# Antibody mutations at the SrfA interface

The target is the SrfA protein from Gammaproteobacteria.

Target sequence: MAEPQDKYTRRTGRTWADDQATYNRLREEADAARQKLRESGYSGAEYDQLRQAAFDLNRKANQYWEQMLSDLRQED

Starting antibody Fv, with heavy (HC) and light (LC) chains each numbered sequentially: VH: QVQLVQSGAEVKKPGASVKVSCKAFGYTFTVHVIHWVRQAPGQGLEWVGWILAEYPLIRYAQKFQGRVTMTRDTSISTAYMELSRLRSDDTAVYYCARLPSRSQPGDASWGQGTMVTVSS VL: DIQMTQSPSSVSASVGDRVTIACQASQLIDNDLNWYQQRPGKAPQLLIYAASNLQSGVPSRFSGSGSGTDFTLTINSLQPEDFATYYCQQYLDQPLTFGGGTKLEIK

The predicted pose of the binder on its target:
Amino acid sequence: MAEPQDKYTRRTGRTWADDQATYNRLREEADAARQKLRESGYSGAEYDQLRQAAFDLNRKANQYWEQMLSDLRQED
Amino acid sequence: QVQLVQSGAEVKKPGASVKVSCKAFGYTFTVHVIHWVRQAPGQGLEWVGWILAEYPLIRYAQKFQGRVTMTRDTSISTAYMELSRLRSDDTAVYYCARLPSRSQPGDASWGQGTMVTVSS
Amino acid sequence: DIQMTQSPSSVSASVGDRVTIACQASQLIDNDLNWYQQRPGKAPQLLIYAASNLQSGVPSRFSGSGSGTDFTLTINSLQPEDFATYYCQQYLDQPLTFGGGTKLEIK
Repeated sequence: MAEPQDKYTRRTGRTWADDQATYNRLREEADAARQKLRESGYSGAEYDQLRQAAFDLNRKANQYWEQMLSDLRQED
Repeated sequence: QVQLVQSGAEVKKPGASVKVSCKAFGYTFTVHVIHWVRQAPGQGLEWVGWILAEYPLIRYAQKFQGRVTMTRDTSISTAYMELSRLRSDDTAVYYCARLPSRSQPGDASWGQGTMVTVSS
Repeated sequence: DIQMTQSPSSVSASVGDRVTIACQASQLIDNDLNWYQQRPGKAPQLLIYAASNLQSGVPSRFSGSGSGTDFTLTINSLQPEDFATYYCQQYLDQPLTFGGGTKLEIK
């Protein structure tokens, strides 16, 4: 029988390693946005934009991770 | 039914290390995240990190980075947390747990906890 | 890190009372919030997930509400078994963080 990674690839058309690399990039973008928010001091004209960007990027990274886990758990 | 069974209580001296085990039952161990959470006596809950056993993929809370190591043995469905350079303020009950996520809302199962006491 | 602030830290109440526990996040967390009950010497148990969804097997006298940054756990008509410590926990971002807890004691 195929190894779990083989089943993941057949199911998704992507390897776990490629999806992990995509998740890592999304996580890095979210972390950078959170850093900009911290540097703003949580106030000022930019605050609302920075807050929303940090939230949106974090949600995007989390959604990608959760989809990867969902795809990993599917039964054939 | 999901069950997480942890190793027994430990007493350690400052500077030592401790390794706590968490054996999983009732589900496919490798495809679900295991979290580690600790609670000092009379205190609240503090997240230590998580492991996904399949690959593995691991994340640590920054506070523990450099002192914690999470590993697993997939042949016996067991996760491990090792904490090094122990200090008295590491005295706590250490839990392994499955916790709710967006992909699995309502998913929760906690080990019984492992008391780690660090004293001179 | 997202800080979770619970209030009050403790409350004294009688059987039959209604109790409200508040939890505030330092940043937007949408509805990515869990509530736990912890009895002395026991592991936490999930009560509410995704801010307002009652876990299977949890009595209907428990309810959760809120979104964004401000959340509430309500316990209607307290029972003797409800005297415990309650924690909120966000899971939007890492590290996962818990509120400081609310200890509910019998008056």

All structures and binding outcomes here are computational estimates, and none has been measured.

## Candidate 1: HC His32Leu

Can leucine stand in for histidine in CDR-H1?

Prediction: Modelled affinity is far lower, and the starting design remains the parent. HC His32 packs against target Arg73 and hydrogen-bonds to it. Leucine's side chain cannot make that bond, which may explain the loss, but the mutant has no reliable binding pose to inspect.

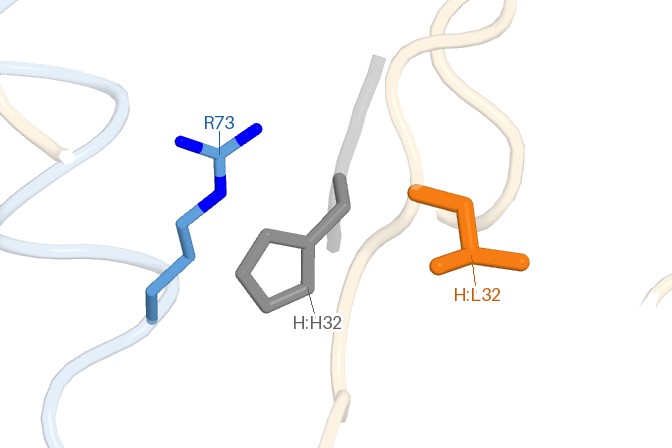
HC His32Leu beside target Arg73, with the old side chain gray, the new one orange and the target blue. The close-ups each come from a single predicted structure, whose polar contacts are dashed; a bond that most other predictions lack is treated as absent in the text.

## Candidate 2: LC Leu28Tyr

What does an aromatic ring do at this CDR-L1 position?

Prediction: The modelled interface deteriorates, so the parent stays. LC Leu28 rests against target Arg51 and Phe55, whereas tyrosine keeps only Phe55. LC Asp30 also loses its packing against target Phe55, and HC Gln104 its hydrogen bond to target Arg73, suggesting that the larger ring shifts the fit.

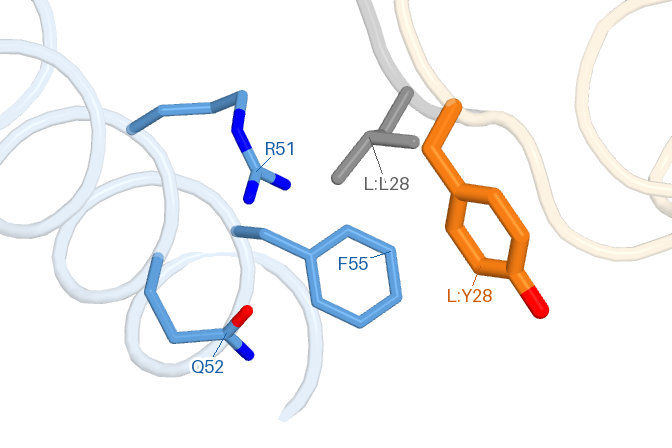
LC Leu28Tyr with target Arg51, Gln52 and Phe55.

## Candidate 3: HC Ser103Tyr

How does CDR-H3 respond when serine becomes tyrosine?

Prediction: A large predicted loss rules the mutation out. HC Ser103 hydrogen-bonds to target Glu66 through both backbone and side chain, and also bonds to target Arg73. Tyrosine is probably too bulky for this polar site, though the mutant cannot be placed with confidence.

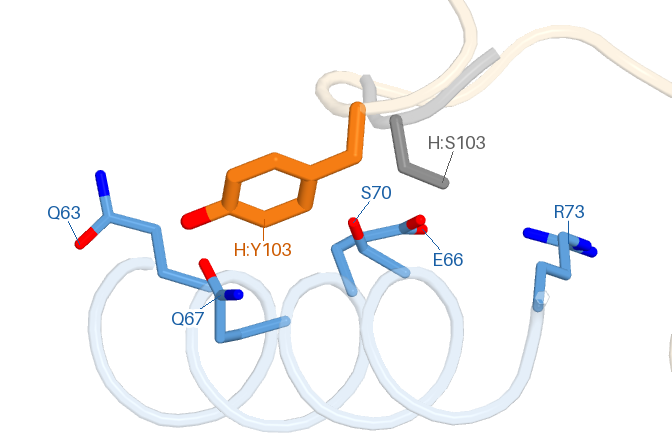
HC Ser103Tyr among target Glu66, Ser70 and Arg73.

## Candidate 4: LC Leu92Phe

What follows from replacing leucine with phenylalanine in CDR-L3?

Prediction: Computed affinity is higher, and this candidate becomes the parent. Like leucine, LC Phe92 contacts target Phe55 and makes backbone hydrogen bonds to target Asn58 and Asn62. It adds packing against Asn58, so the broad ring plausibly covers this helix more fully.

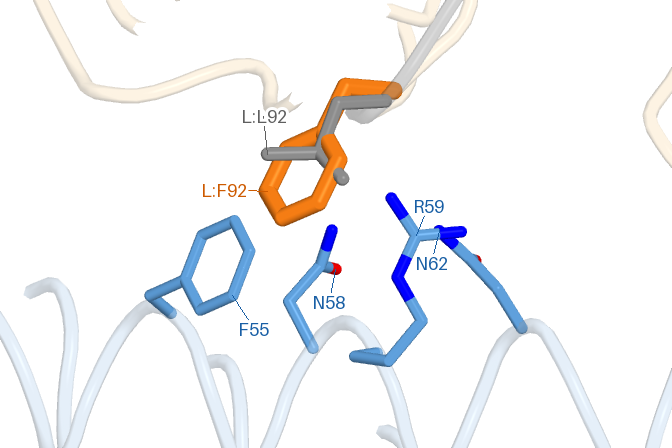
LC Leu92Phe facing target Phe55, Asn58, Arg59 and Asn62.

## Candidate 5: HC Val31Glu + HC Leu57Phe + LC Leu28Trp

How do a new negative charge and two aromatic rings combine?

Prediction: Expected affinity is lower, and none is kept. HC Glu31 gains a salt bridge to target Lys7 but gives up valine's contact with target Leu72. In CDR-H2, HC Phe57 adds target Tyr23 to leucine's contacts. LC Trp28 loses target Arg51, as tyrosine did, although the result cannot be assigned to one mutation.

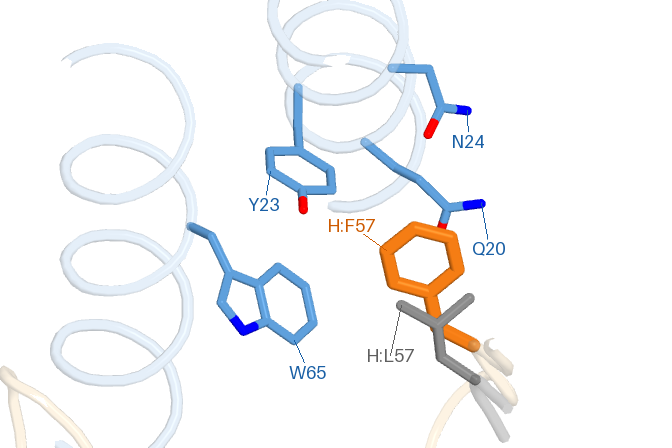
HC Leu57Phe near target Gln20, Tyr23 and Trp65.

## Candidate 6: HC Leu57Gln

Does a polar amide suit this CDR-H2 position?

Prediction: The modelled interface improves, and HC Gln57 enters the parent. Glutamine preserves leucine's packing against target Gln20 and Trp65 while adding a hydrogen bond to target Trp16. Its advantage probably lies in offering a polar tip without sacrificing that packing.

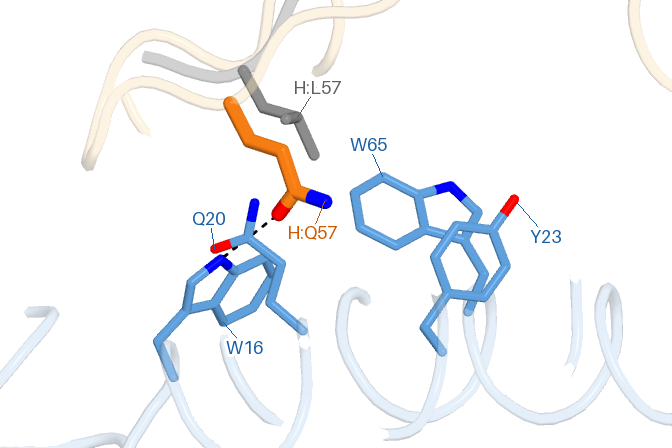
HC Leu57Gln with target Trp16, Gln20 and Trp65.

## Candidate 7: HC Glu54Val + HC Tyr55Phe + LC Leu28Tyr

What if a more hydrophobic CDR-H2 accompanies tyrosine in CDR-L1?

Prediction: The predicted loss is large, leaving the parent in place. HC Val54 reaches target Pro4 and Leu72, where glutamate had no stable contact. HC Phe55 adds target Gln5, and LC Tyr28 adds target Leu37, this time retaining Arg51.

However, LC Asp30 loses a salt bridge to target Arg59, and LC Phe92 loses its packing against target Phe55. These interactions may matter more than the new ones.

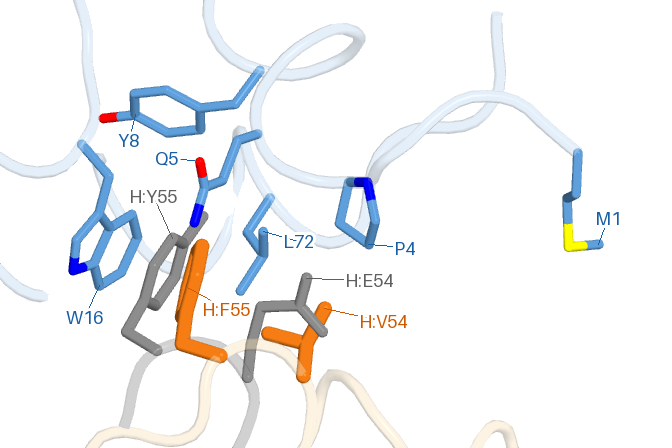
HC Glu54Val + HC Tyr55Phe near target Pro4, Gln5, Trp16 and Leu72.

## Candidate 8: HC His32Ile + HC Tyr55Phe + LC Phe92Tyr

What happens when these three ring-bearing residues change together?

Prediction: The modelled interface deteriorates sharply, and the set is dropped. HC Ile32 only grazes target Arg73, against which histidine packed, and HC Ser103 loses its hydrogen bond to that arginine. HC Phe55 again adds target Gln5. LC Tyr92 bonds to the backbone of target Phe55 but loses contact with target Arg59. Disruption around Arg73 would fit candidate 1, though no cause is isolated.

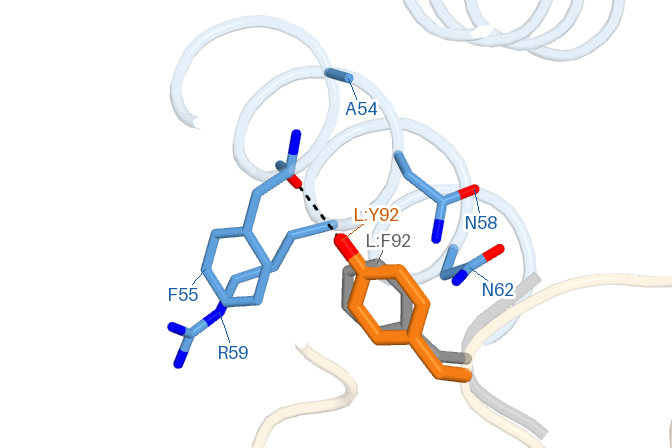
LC Phe92Tyr beside target Phe55, Asn58, Arg59 and Asn62.

## Candidate 9: HC Glu54Trp

What does tryptophan bring to a CDR-H2 position without a steady partner?

Prediction: Modelled affinity is about the same, so the parent is retained. Tryptophan contacts target Pro4, Gln5, Trp16 and Leu72, and HC Gln57 gains a hydrogen bond to target Gln20. Meanwhile, HC Leu52 and HC Tyr55 both lose target Leu72, so the gains and losses may cancel.

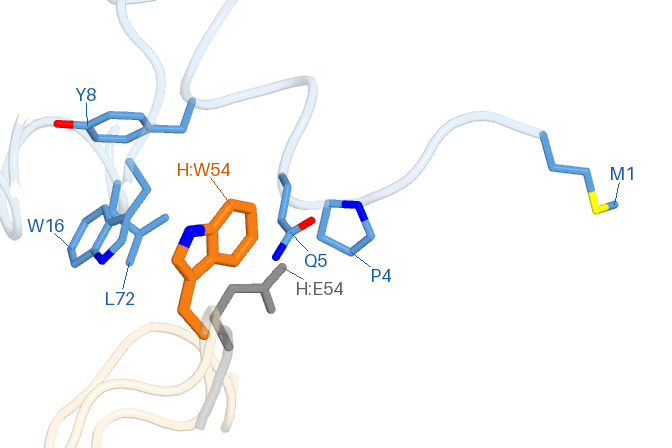
HC Glu54Trp among target Pro4, Gln5, Trp16 and Leu72.

## Candidate 10: HC Gln57Lys

Can a positive charge replace the neutral amide?

Prediction: Expected affinity is much lower, and glutamine stays. HC Gln57 bonds to target Trp16 and lies against target Gln20 and Trp65. Partly burying a charge there could be costly, but the mutant's pose is too uncertain to confirm this.

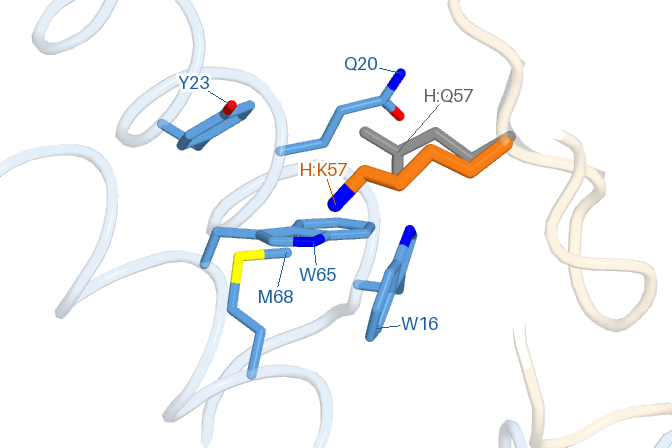
HC Gln57Lys overlaid on the parent's pose, with target Trp16, Gln20 and Trp65.

## Candidate 11: HC Tyr55Leu + HC Arg102Leu + LC Phe92Leu

How does leucine fare in three loops at once?

Prediction: The result is a predicted loss, and the parent stands. HC Leu55 keeps target Trp16 but loses Leu72. HC Leu102 removes a positive charge near target Arg59 and adds contact with target Asn62. LC Leu92 retains the ring's packing partners, with its backbone bond moving from target Asn58 to Asn62.

Among other shifts, HC Leu52 trades target Leu72 for Trp65, and HC Gln57 loses target Gln20. Reversing candidate 4 may contribute, as may the thinner coverage of Leu72.

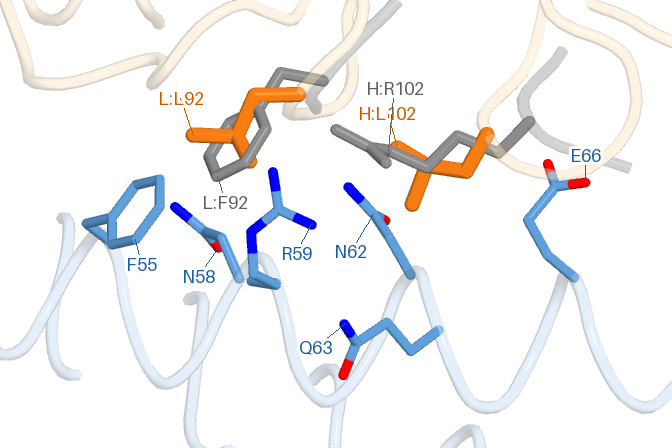
HC Arg102Leu + LC Phe92Leu with target Phe55, Asn58, Arg59, Asn62 and Glu66.

## Candidate 12: HC Arg59Gly + HC Ser103Tyr + LC Phe92Met

Does tyrosine in CDR-H3 behave differently alongside glycine and methionine substitutions?

Prediction: Computed affinity is far lower, so nothing carries forward. Glycine removes a positive charge near target Arg27, and methionine replaces the ring against target Phe55. No dependable pose emerges to show the new contacts. HC Ser103Tyr is a likely contributor, given its large predicted loss alone.

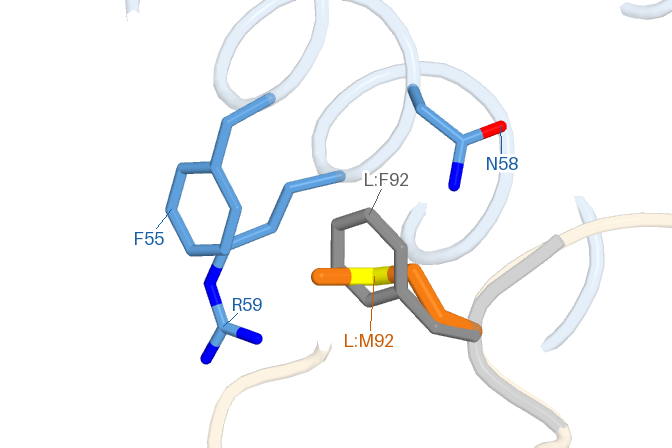
LC Phe92Met overlaid on the parent's pose, with target Phe55, Asn58 and Arg59.

## Candidate 13: HC Thr30Leu + HC Val31Leu + HC Gln57Tyr

What do larger side chains do across CDR-H1 and CDR-H2?

Prediction: The modelled interface deteriorates, and the parent is unchanged. HC position 30 still has no stable contact, and HC Leu31 reproduces valine's interactions. HC Tyr57 gains packing against target Tyr23 and a hydrogen bond to target Asn24, but forfeits the bond to target Trp16. HC Leu52 again trades target Leu72 for Trp65. Either exchange could contribute.

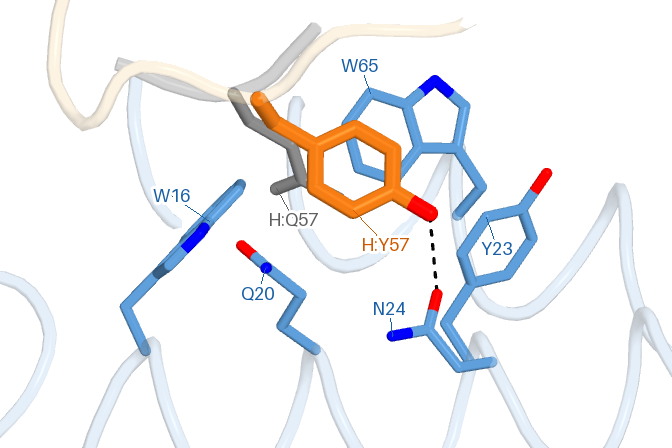
HC Gln57Tyr near target Trp16, Gln20, Tyr23, Asn24 and Trp65.

## Candidate 14: HC Tyr55Phe

Does this CDR-H2 ring need its hydroxyl?

Prediction: Expected affinity is essentially unchanged, and tyrosine is kept. Both rings lie against target Trp16 and Leu72, so the hydroxyl appears dispensable. This suggests that the losses in candidates 7 and 8 arise from their other mutations or from the combinations.

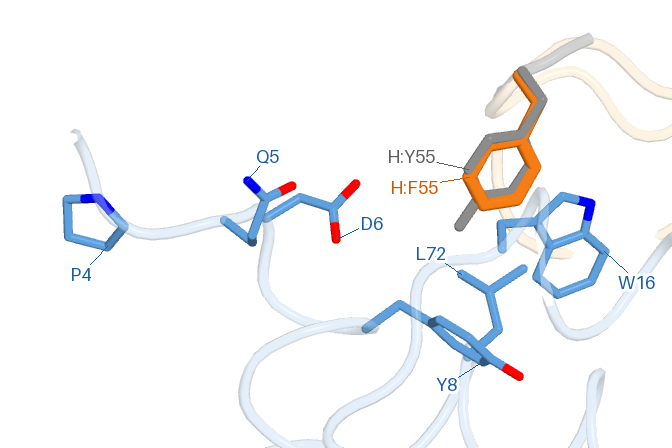
HC Tyr55Phe beside target Gln5, Trp16 and Leu72.

## Candidate 15: HC Arg59Tyr

What is the effect of removing a positive charge from CDR-H2?

Prediction: The modelled interface holds roughly level, so the parent stays. HC Arg59 sits near the similarly charged target Arg27. Tyrosine removes that pairing but finds no lasting contact, suggesting that any repulsion costs little.

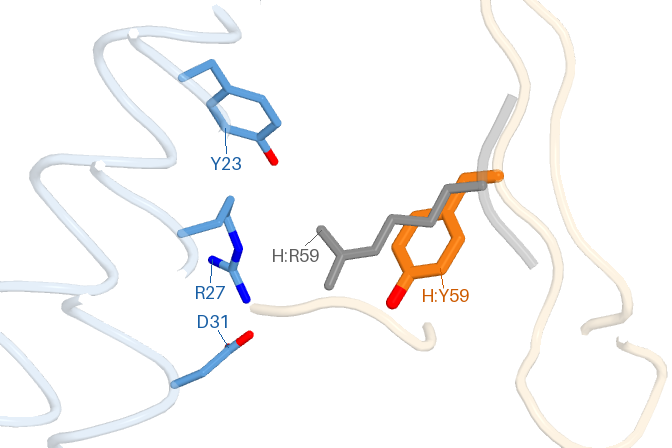
HC Arg59Tyr with target Tyr23, Arg27 and Asp31.

## Candidate 16: HC Gly106Lys

How does a long, charged side chain fare in place of this CDR-H3 glycine?

Prediction: There is no clear predicted gain or loss, and glycine remains. Neither residue consistently touches the target, which probably explains the tolerance.

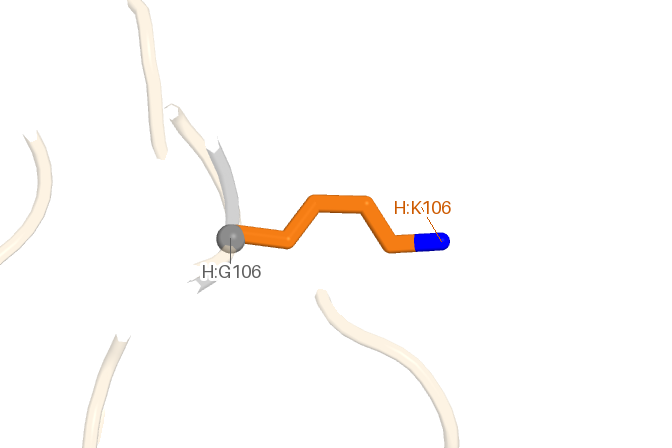
HC Gly106Lys, with no target residue near enough to show.

## Candidate 17: HC Gln57Leu + HC Ile58Thr + LC Asp93Tyr

What comes of pairing two CDR-H2 mutations with tyrosine in CDR-L3?

Prediction: Modelled affinity is higher, and all three mutations carry forward. HC Leu57 gives up the hydrogen bond to target Trp16 but still packs against target Gln20 and Trp65. HC position 58 makes no steady contact before or after.

LC Tyr93 replaces aspartate's salt bridges to target Arg27 and Arg34 with packing against Arg34, keeps target Asn58, and removes a negative charge near target Asp31. Since glutamine outperforms leucine in candidate 6, LC Tyr93 is a plausible source of the gain, but its effect is not separated from the HC mutations.

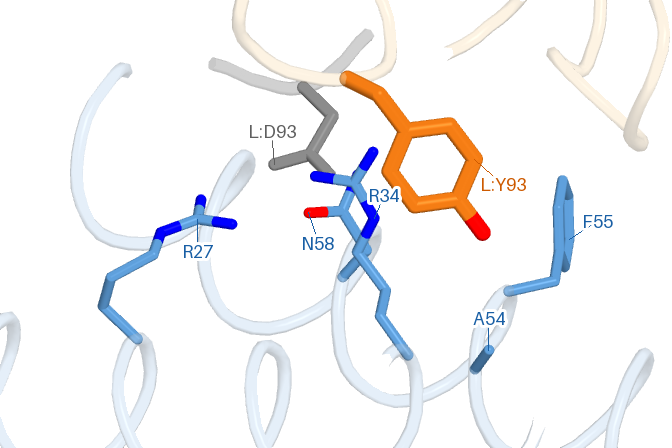
LC Asp93Tyr among target Arg27, Arg34 and Asn58.

## The resulting design

Candidate 17 is the best overall, with far higher predicted affinity than the start and a confidently modelled interface. Its net changes are HC Ile58Thr + LC Leu92Phe + LC Asp93Tyr, as HC position 57 has returned to leucine.

Final sequence: VH: QVQLVQSGAEVKKPGASVKVSCKAFGYTFTVHVIHWVRQAPGQGLEWVGWILAEYPLTRYAQKFQGRVTMTRDTSISTAYMELSRLRSDDTAVYYCARLPSRSQPGDASWGQGTMVTVSS VL: DIQMTQSPSSVSASVGDRVTIACQASQLIDNDLNWYQQRPGKAPQLLIYAASNLQSGVPSRFSGSGSGTDFTLTINSLQPEDFATYYCQQYFYQPLTFGGGTKLEIK

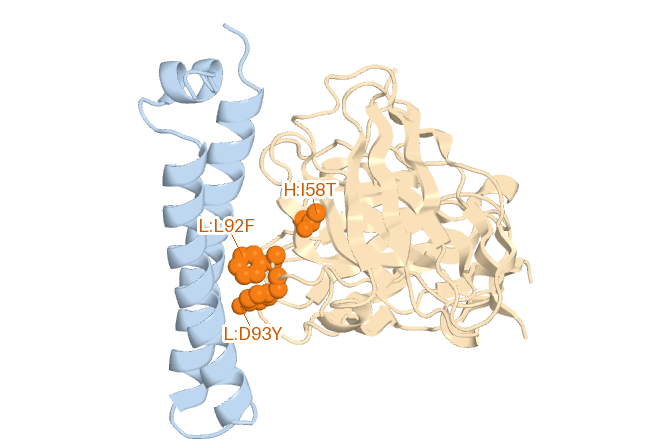
The final complex, with SrfA pale blue, the antibody pale orange and side chains that differ from the start as orange spheres.

## What the predictions favor against SrfA

Around target Glu66 and Arg73, the predictions favor compact polar residues: HC Ser101 and Ser103 for hydrogen bonds, and HC His32 against the arginine. Target Trp16, Trp65, Leu69 and Leu72 take hydrophobic packing from HC Val31, Trp50, Leu52 and either tyrosine or phenylalanine at HC position 55. HC position 57 suits a neutral, medium-sized side chain, with glutamine preferred in the direct comparison and leucine present in the best design.

Around target Phe55, the models favor LC Leu28 and LC Phe92, with LC Asp30 forming a salt bridge to target Arg59. LC Tyr93 against target Arg34 is supported only as part of a combination.

The predictions argue against aliphatic replacements for HC His32, tyrosine at HC position 103, lysine at HC position 57 and large aromatic rings at LC position 28. They also give little reason to add contacts that displace existing ones around target Phe55, Leu72 or Arg73.